# Mutating a minibinder against a methylated-DNA--protein-cysteine methyltransferase

The chemical problem at this site was how to cover exposed hydrophobic side chains while also satisfying the charges and backbone groups around them. The target was methylated-DNA--protein-cysteine methyltransferase, a DNA repair protein, from Bacillota. Its site combined loop and helix surfaces, with phenylalanines, leucines and a proline lying alongside acidic and basic residues.

Target sequence: MGIEYYDFNTVLGKMIIFFSNRGLVYLNLLDGNEEDVVKFANGKYGQTRKIDGLNYDYHKQIIEYLDGRLKEFFLPLDLRGTDFQKKVWFELLKIPYGETRTYKEIAMNIGSPKAYRAVGGALNKNPILIVVPCHRVIGSNGHLVGFGGGLDLKERLLALERDN

Starting minibinder, 75 residues: MSVDELQIFYEMTLLKRYLKKGNAKGAKKVLKQLEKDSGVNKKEIKKDLKKYKKNIKKIKDPEIQKLVKKLEKKA

Modelled complex:
Amino acid sequence: MGIEYYDFNTVLGKMIIFFSNRGLVYLNLLDGNEEDVVKFANGKYGQTRKIDGLNYDYHKQIIEYLDGRLKEFFLPLDLRGTDFQKKVWFELLKIPYGETRTYKEIAMNIGSPKAYRAVGGALNKNPILIVVPCHRVIGSNGHLVGFGGGLDLKERLLALERDN
Amino acid sequence: MSVDELQIFYEMTLLKRYLKKGNAKGAKKVLKQLEKDSGVNKKEIKKDLKKYKKNIKKIKDPEIQKLVKKLEKKA
Repeated sequence: MGIEYYDFNTVLGKMIIFFSNRGLVYLNLLDGNEEDVVKFANGKYGQTRKIDGLNYDYHKQIIEYLDGRLKEFFLPLDLRGTDFQKKVWFELLKIPYGETRTYKEIAMNIGSPKAYRAVGGALNKNPILIVVPCHRVIGSNGHLVGFGGGLDLKERLLALERDN
Repeated sequence: MSVDELQIFYEMTLLKRYLKKGNAKGAKKVLKQLEKDSGVNKKEIKKDLKKYKKNIKKIKDPEIQKLVKKLEKKA
């Protein structure tokens, strides 16, 4: 079974989700041309197929999280990237709802204490927005780096988690 | 930890969540994935499965019991 995808609506706007038989591969805002996102995904993950989301529940947890009603995801993941990227993303998955860590803390926890700039790069390459919680990583001085969803979204997600 | 160990750690975390909720379908999917991935740290997998024995028994799913026994014996 190859990678399948569908889009769905949220309070953040339309989102697109890709998954394999193992779990989620990619989740992001669908800003603009779906065809360009699909072309990029096909090049990166192999040929993908659009499906009807009615038979799947992946997006329902994303909606519940955005409504402030879900604090832990129950979603299998299929993380694809370099070993360094995966070490970073798995470390992010340990950060509890409502907590934050610094780039230096992440670098230290993965055994590469001087690699905090490279950690920022891995956060920017996060394939699974929200579920892999790159928004929970902040700079020592509050500086926001390496977040592909933009600073407004990062601040919105942090506020959501703080208020619930 | 290696990437493989981190993957298994996440899968165990997910399994614990499914077992606490009594979600047989989710638990079964994760157990099958763990069996495929379980070349590493089988001792820790066995320890965690022991801790959730009551939850596993309560689900009363024969395939879950079989998968758990497979994982326990591989340790």

All structures and effects on binding described here came from computation, and none was measured in an experiment.

In the starting model, binder helix 1 made most of the contacts. Its Val3, Leu6, Gln7 and Phe9 lay against the target helix carrying Asp83 to Lys94. Binder Tyr10 reached both that helix and the target loop from Glu72 to Leu77, which binder Leu14, Arg17, Tyr18 and Lys21 also touched. Target Arg22 met binder Glu11 from helix 1, and Gln33 and Asp37 from helix 2. Every mutation was in the binder, and each mutant was built on and compared with the best design so far.

Mutant 1. Met12Leu + Lys36Glu was predicted to improve binding and became the best design so far. Position 12, in helix 1, had no steady target contact before or after. In helix 2, Lys36 had also lacked a partner, but Glu36 formed a salt bridge with target Arg22, and binder Gln33 gained a hydrogen bond to that arginine's backbone. Reversing the charge near an arginine was the likely benefit, although the mutations were not tested separately.

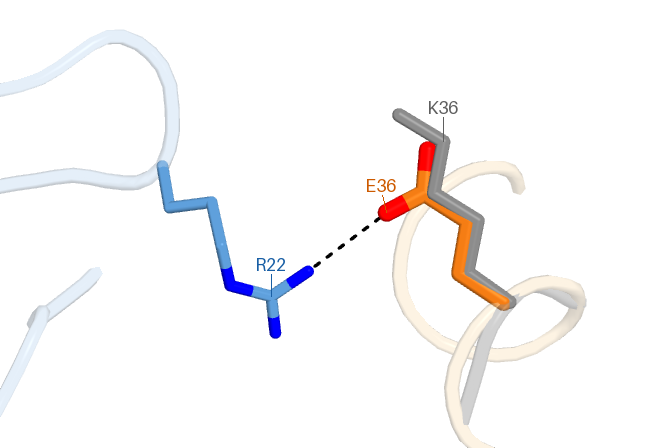
Lys36Glu beside target Arg22, with the old side chain in gray, the new one in orange and the target in blue. Only one of the repeated predictions is pictured each time, with dashes for its possible hydrogen bonds; the text counts only contacts that most of the models share.

Mutant 2. Gln33Phe improved predicted binding and was carried forward. This helix 2 position gave up its hydrogen bond to the backbone of target Arg22 and instead packed against target Arg22 and Pro76, while binder Lys29 lost contact with Pro76. Aromatic rings sit well against both arginine and proline, and the new packing apparently outweighed the losses.

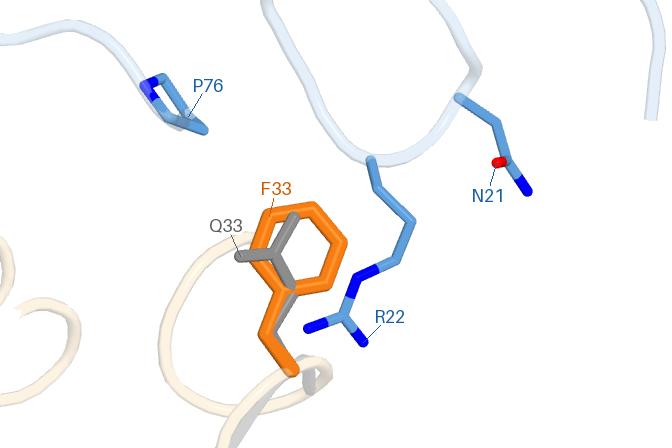
Gln33Phe with target Asn21, Arg22 and Pro76.

Mutant 3. Glu11Trp was predicted to impair binding severely and was discarded. Glu11, in helix 1, had formed a salt bridge with target Arg22, and with tryptophan there the binder could not be placed reliably on the target. Either the lost charge or the added bulk could have been responsible in this sequence, which already had Phe33 against the same arginine.

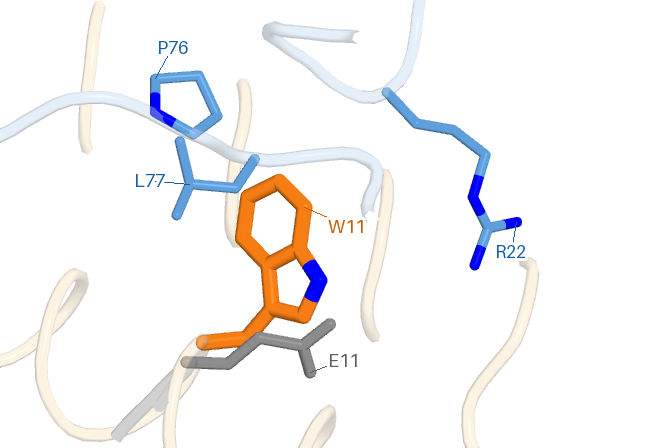
Glu11Trp near target Arg22, Pro76 and Leu77.

Mutant 4. Tyr10Phe + Arg17Tyr greatly impaired predicted binding and was not kept. Tyr10 had hydrogen-bonded to the backbone of target Leu75 while resting on target Leu77, Phe90 and Leu93. Arg17 had made a salt bridge to target Glu72, a hydrogen bond to the backbone of target Phe73 and contact with target Phe74. No dependable bound structure emerged. Removing both a hydroxyl and a positive charge plausibly cost too much polar anchoring.

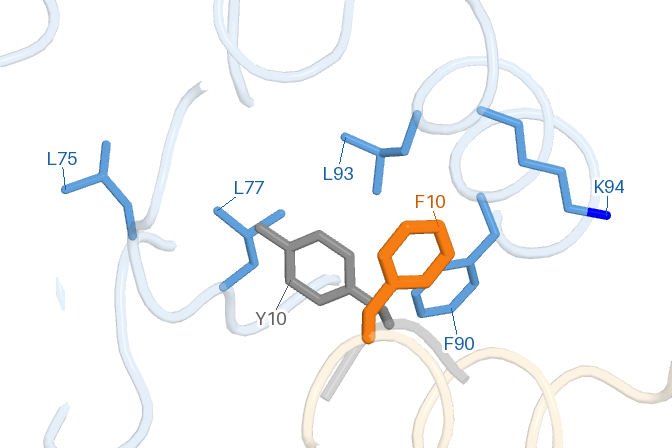
Tyr10Phe among target Leu75, Leu77, Phe90, Leu93 and Lys94.

Mutant 5. Val3Asn + Gln7Trp was set aside after a large predicted loss of binding. Near the start of helix 1, Val3 had lain against target Asp83, Lys86 and Lys87, and Gln7 against target Phe90. The mutant's placement was uncertain. Asparagine may have suited the lysines' hydrocarbon stems less well than valine, or tryptophan may have been too large beside the phenylalanine.

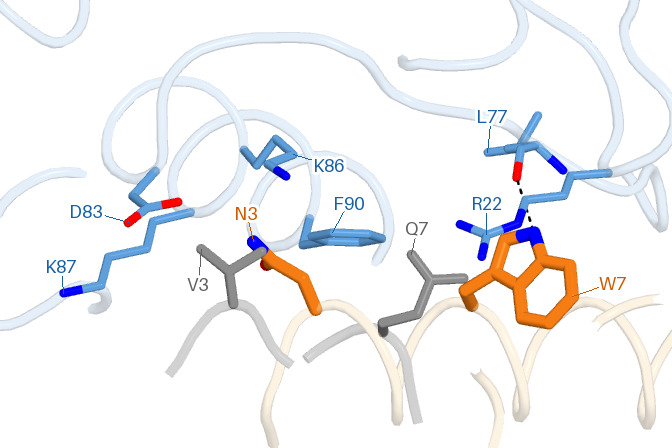
Val3Asn + Gln7Trp with target Arg22, Leu77, Asp83, Lys86, Lys87 and Phe90.

Mutant 6. Leu14Ala + Glu36Ile was predicted to impair binding sharply and was dropped. Leu14 had covered target Phe74, Leu75 and Pro76, and Glu36 had paired with target Arg22. The complex could no longer be modelled with confidence. Alanine offers much less hydrophobic surface than leucine and isoleucine carries no charge, so both helices may have lost a hold.

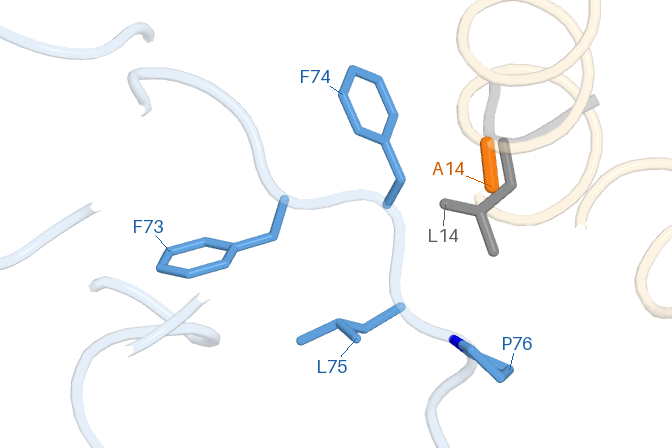
Leu14Ala against target Phe73, Phe74, Leu75 and Pro76.

Mutant 7. For Val3Pro + Glu11Arg, the prediction was strongly impaired binding, and neither mutation was retained. No reliable model showed what replaced the packing of Val3 on the target helix or the salt bridge of Glu11. Arginine at position 11 could have repelled target Arg22, while proline could have altered the first turn of binder helix 1.

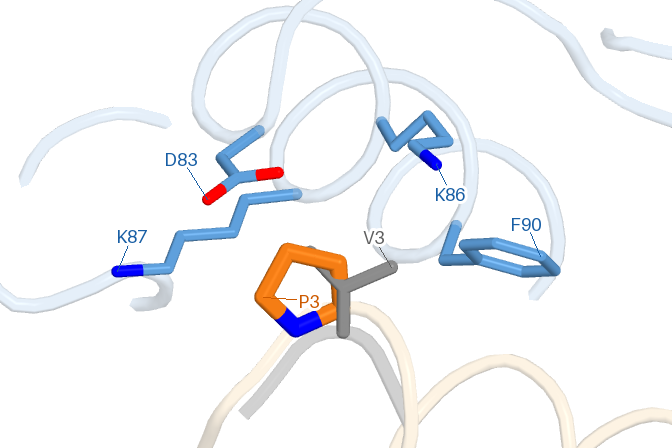
Val3Pro beside target Asp83, Lys86, Lys87 and Phe90.

Mutant 8. Leu6Gly + Leu14Gln impaired computed binding by a wide margin and was rejected. Leu6 had rested on target Lys87 and Phe90, and Leu14 on the target loop around Phe74. The mutant had no well-defined binding arrangement. Glycine removes a side chain and tends to destabilize helices, and glutamine brings a polar amide to a hydrophobic patch, so either could have contributed.

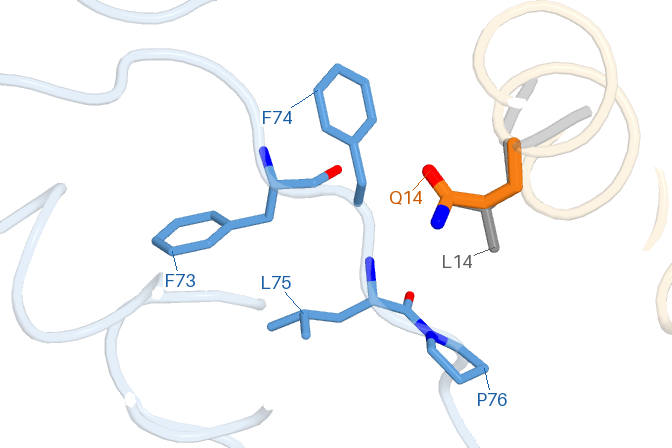
Leu14Gln with target Phe73, Phe74, Leu75 and Pro76.

Mutant 9. Thr13Tyr + Phe33Asn was predicted to improve binding, making it the best design so far. Thr13, in helix 1, had made no steady contact, whereas the longer tyrosine reached target Glu72 with a hydrogen bond. Asn33 gave up the phenylalanine's contact with target Pro76, but stayed against target Arg22 and hydrogen-bonded to its backbone. Binder Lys29 returned to target Pro76 and bonded to the backbone of target Asn21, perhaps because the smaller residue left it room. The gain could not be assigned to either mutation alone.

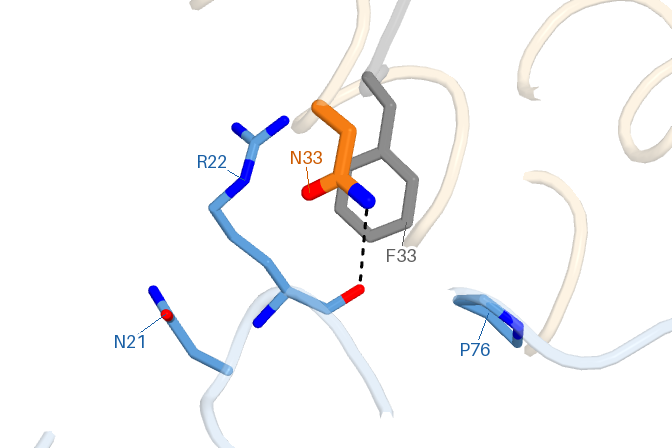
Phe33Asn near target Asn21, Arg22 and Pro76.

Mutant 10. Leu6Ile + Asn33Trp severely impaired predicted binding and was not adopted. Leu6 had packed against target Lys87 and Phe90, and Asn33 had bonded to the backbone of target Arg22, but the new contacts could not be established. Isoleucine branches closer to the backbone and may have fitted poorly. Tryptophan may have exceeded the room at position 33, although phenylalanine had been accommodated there.

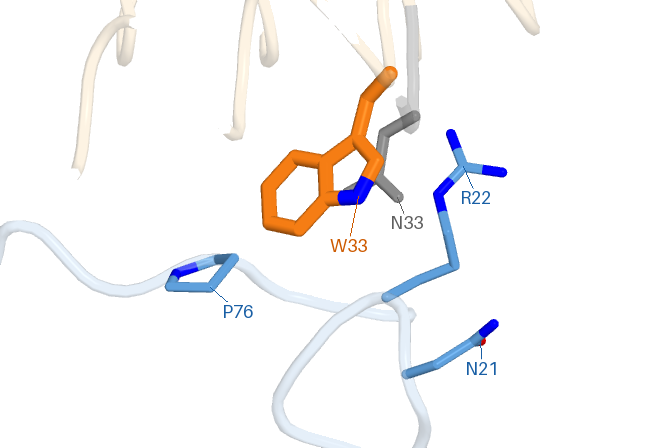
Asn33Trp with target Asn21, Arg22 and Pro76.

Mutant 11. Asn33Gln + Glu36Lys, which restored two starting residues, was predicted to impair binding greatly and was discarded. Gln33 still touched target Arg22 but lacked the asparagine's backbone hydrogen bond, and Lys36 lost the salt bridge without finding another partner. Together with mutant 1, this suggested that an acid at position 36 suited the target arginine better than a base did.

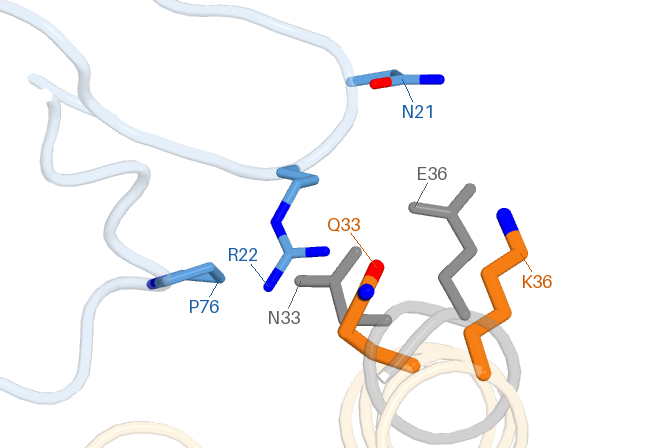
Asn33Gln + Glu36Lys beside target Asn21, Arg22 and Pro76.

Mutant 12. With Tyr10Glu + Leu14Ala, predicted binding fell steeply, so the best design so far was unchanged. Between them, the original residues had covered target Phe74 through Leu77, along with target Phe90 and Leu93. The mutant gave no trustworthy complex, probably because it presented a charge to this hydrophobic surface while also removing much of the packing.

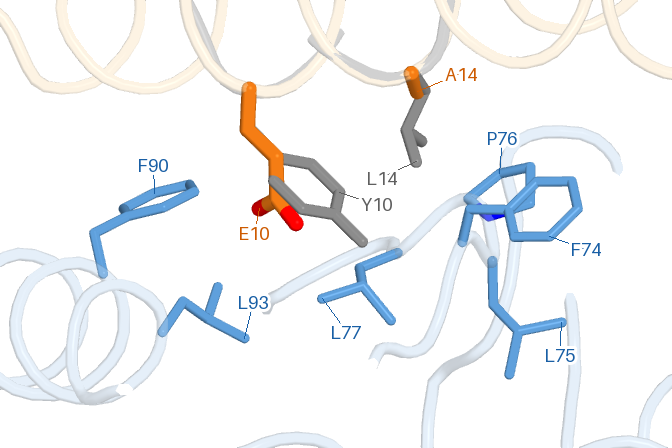
Tyr10Glu + Leu14Ala laid onto the earlier design's pose, with target Phe74, Leu75, Pro76, Leu77, Phe90 and Leu93.

Mutant 13. Leu14Tyr was predicted to impair binding heavily and was not kept. Tyr14 still touched target Phe74 and Leu75, but no longer target Pro76. It also hydrogen-bonded to the backbone of target Leu75, while binder Tyr10 lost its own bond to that residue. The larger side chain thus seemed to compete with its neighbor, so that the new hydrogen bond merely replaced an old one as packing was lost.

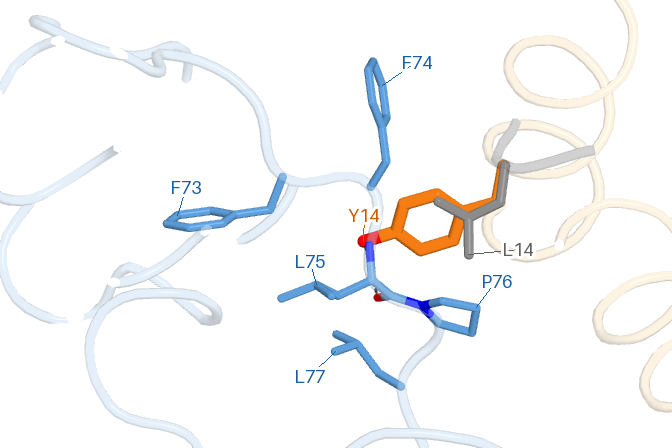
Leu14Tyr along target Phe73, Phe74, Leu75, Pro76 and Leu77.

Mutant 14. Leu14Tyr + Glu36Gln brought a large predicted impairment and was dropped. The binder's position was too uncertain to show what became of the loop packing at position 14 or the contact with target Arg22. Leu14Tyr had been damaging alone, and neutralizing the salt-bridging glutamate may have added to the harm.

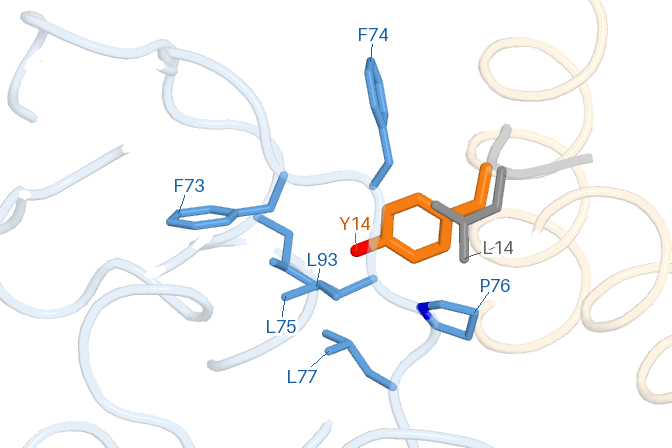
Leu14Tyr with target Phe73 through Leu77 and Leu93.

Mutant 15. Tyr10Trp + Leu14Tyr was computed to impair binding drastically and was set aside. The original residues, one helical turn apart, had both contacted target Leu75. No convincing bound arrangement remained. Enlarging both probably crowded the target loop, but because Leu14Tyr was already unfavorable, the result said little about tryptophan itself.

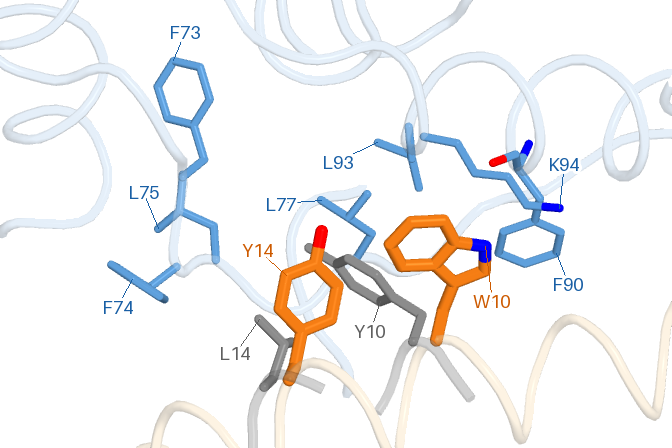
Tyr10Trp + Leu14Tyr among target Phe73, Phe74, Leu75, Leu77, Phe90, Leu93 and Lys94.

Mutant 16. Val3Lys + Arg17Asn was predicted to impair binding and was not retained. Lys3 formed a salt bridge with target Asp83, but sat close to the like charge of target Lys86 and lost contact with target Lys87. Asn17 stayed on target Phe74 without the salt bridge to target Glu72. Elsewhere, binder Gln7 bonded to the backbone of target Leu77, and binder Tyr13 met target Phe74. These gains apparently did not offset the repulsion and lost contacts.

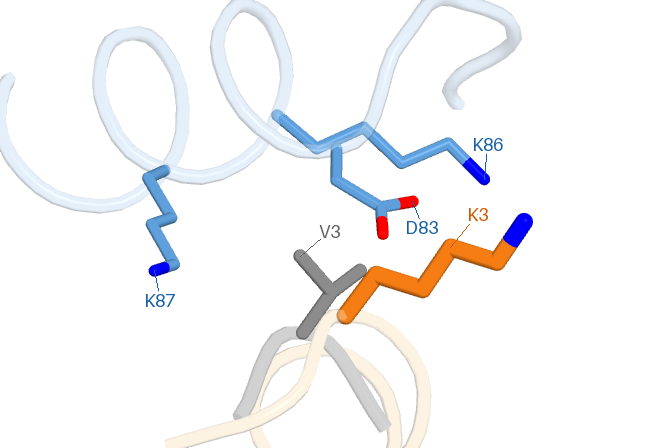
Val3Lys beside target Asp83, Lys86 and Lys87.

Mutant 17. Glu11Trp + Arg17Gly improved predicted binding and became the best design so far. Trp11 exchanged the salt bridge with target Arg22 for packing on target Pro76. Gly17 lost the salt bridge with target Glu72 and only grazed target Phe74. Binder Tyr13, however, now packed on target Glu72 and Phe74 and bonded to the backbone of target Phe73, perhaps using space the arginine had vacated. Glu11Trp alone had fared very badly in mutant 3. Having Asn33 in place of Phe33 may have freed room near target Pro76, but positions 13 and 17 also differed, so the cause was not isolated.

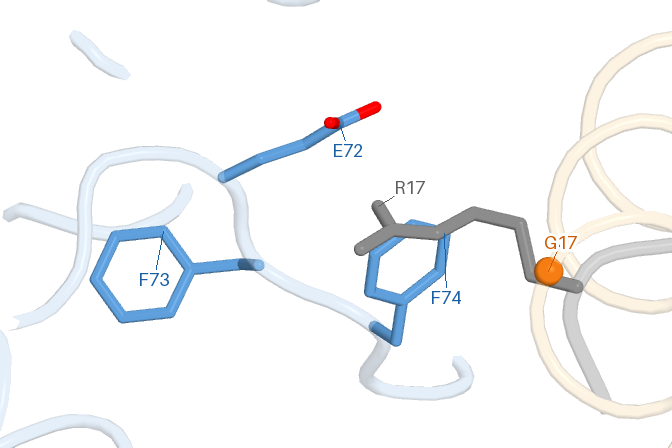
Arg17Gly with target Glu72, Phe73 and Phe74.

Mutant 18. Tyr10Leu + Gly17Lys was predicted to impair binding severely and was rejected. Tyr10 had linked the target loop and helix, while Gly17 had made almost no contact, and their replacements gave no reliable complex. Leucine could not have supplied the hydroxyl for bonding to target Leu75, and lysine might have crowded binder Tyr13.

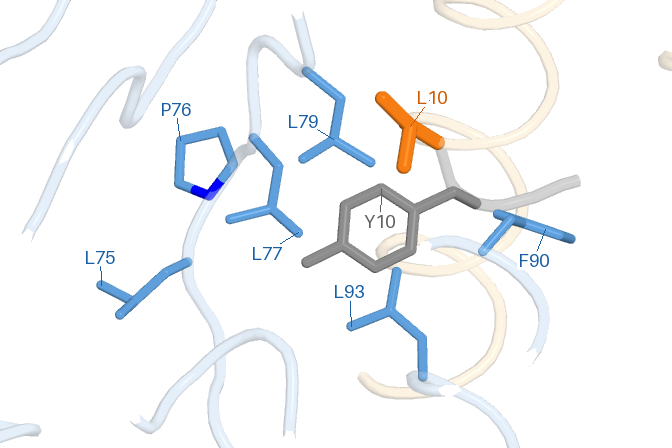
Tyr10Leu among target Leu75, Pro76, Leu77, Leu79, Phe90 and Leu93.

Mutant 19. Trp11Val + Lys29Met greatly impaired predicted binding and was discarded. Val11, presumably too short to reach target Pro76, had no steady contact. Met29, in helix 2, kept the packing on that proline but lost the hydrogen bond to the backbone of target Asn21. Binder Tyr13 also lost its packing on target Glu72 and its bond to target Phe73, and binder Asn33 its bond to target Arg22, suggesting a wider shift in the fit.

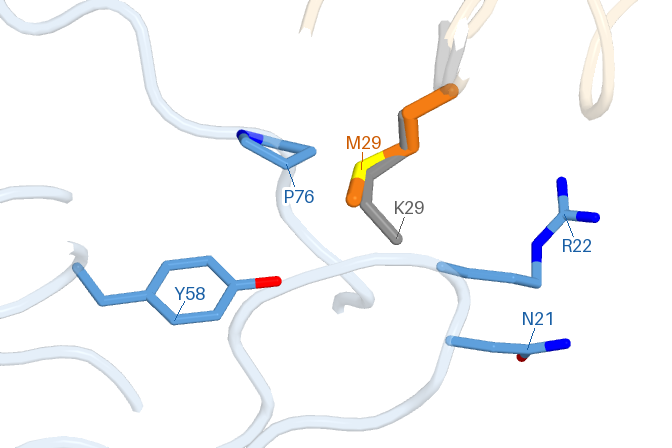
Lys29Met near target Asn21, Arg22, Tyr58 and Pro76.

The best design overall was mutant 17, which differed from the start by Glu11Trp + Met12Leu + Thr13Tyr + Arg17Gly + Gln33Asn + Lys36Glu. Its interface was modelled with confidence, and it was predicted to bind far better than the starting design.

Final sequence: MSVDELQIFYWLYLLKGYLKKGNAKGAKKVLKNLEEDSGVNKKEIKKDLKKYKKNIKKIKDPEIQKLVKKLEKKA

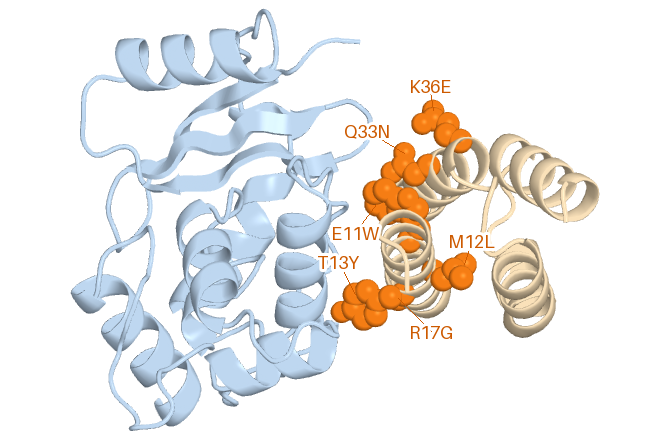
The whole final complex, with the target in pale blue, the binder in pale orange and the side chains that differ from the start as orange spheres.

For this target, the predictions favored a hydrophobic center on binder helix 1, with Tyr10 both packing and bonding to the target backbone, and Leu14 fitted against target Phe74 to Pro76. Every mutant that altered either fared far worse, although only Leu14Tyr was tested alone. Binder Val3, Leu6 and Gln7 covered the target helix, while binder Tyr18 and Lys21, never varied, lay on target Phe74. Further aromatic contact was favored in the right setting: Tyr13 with a small neighbor at position 17, and Trp11 in a design that also carried Asn33.

On binder helix 2, the predictions favored polar partners for target Asn21 and Arg22: Lys29 and Asn33 to bond to the backbone, and an acid at position 36 to join Asp37 at the arginine side chain. They argued, mostly through paired mutations, against adding positive charge near target Arg22 or Lys86, and against shrinking, enlarging or adding polarity to the central binder residues at positions 10 and 14.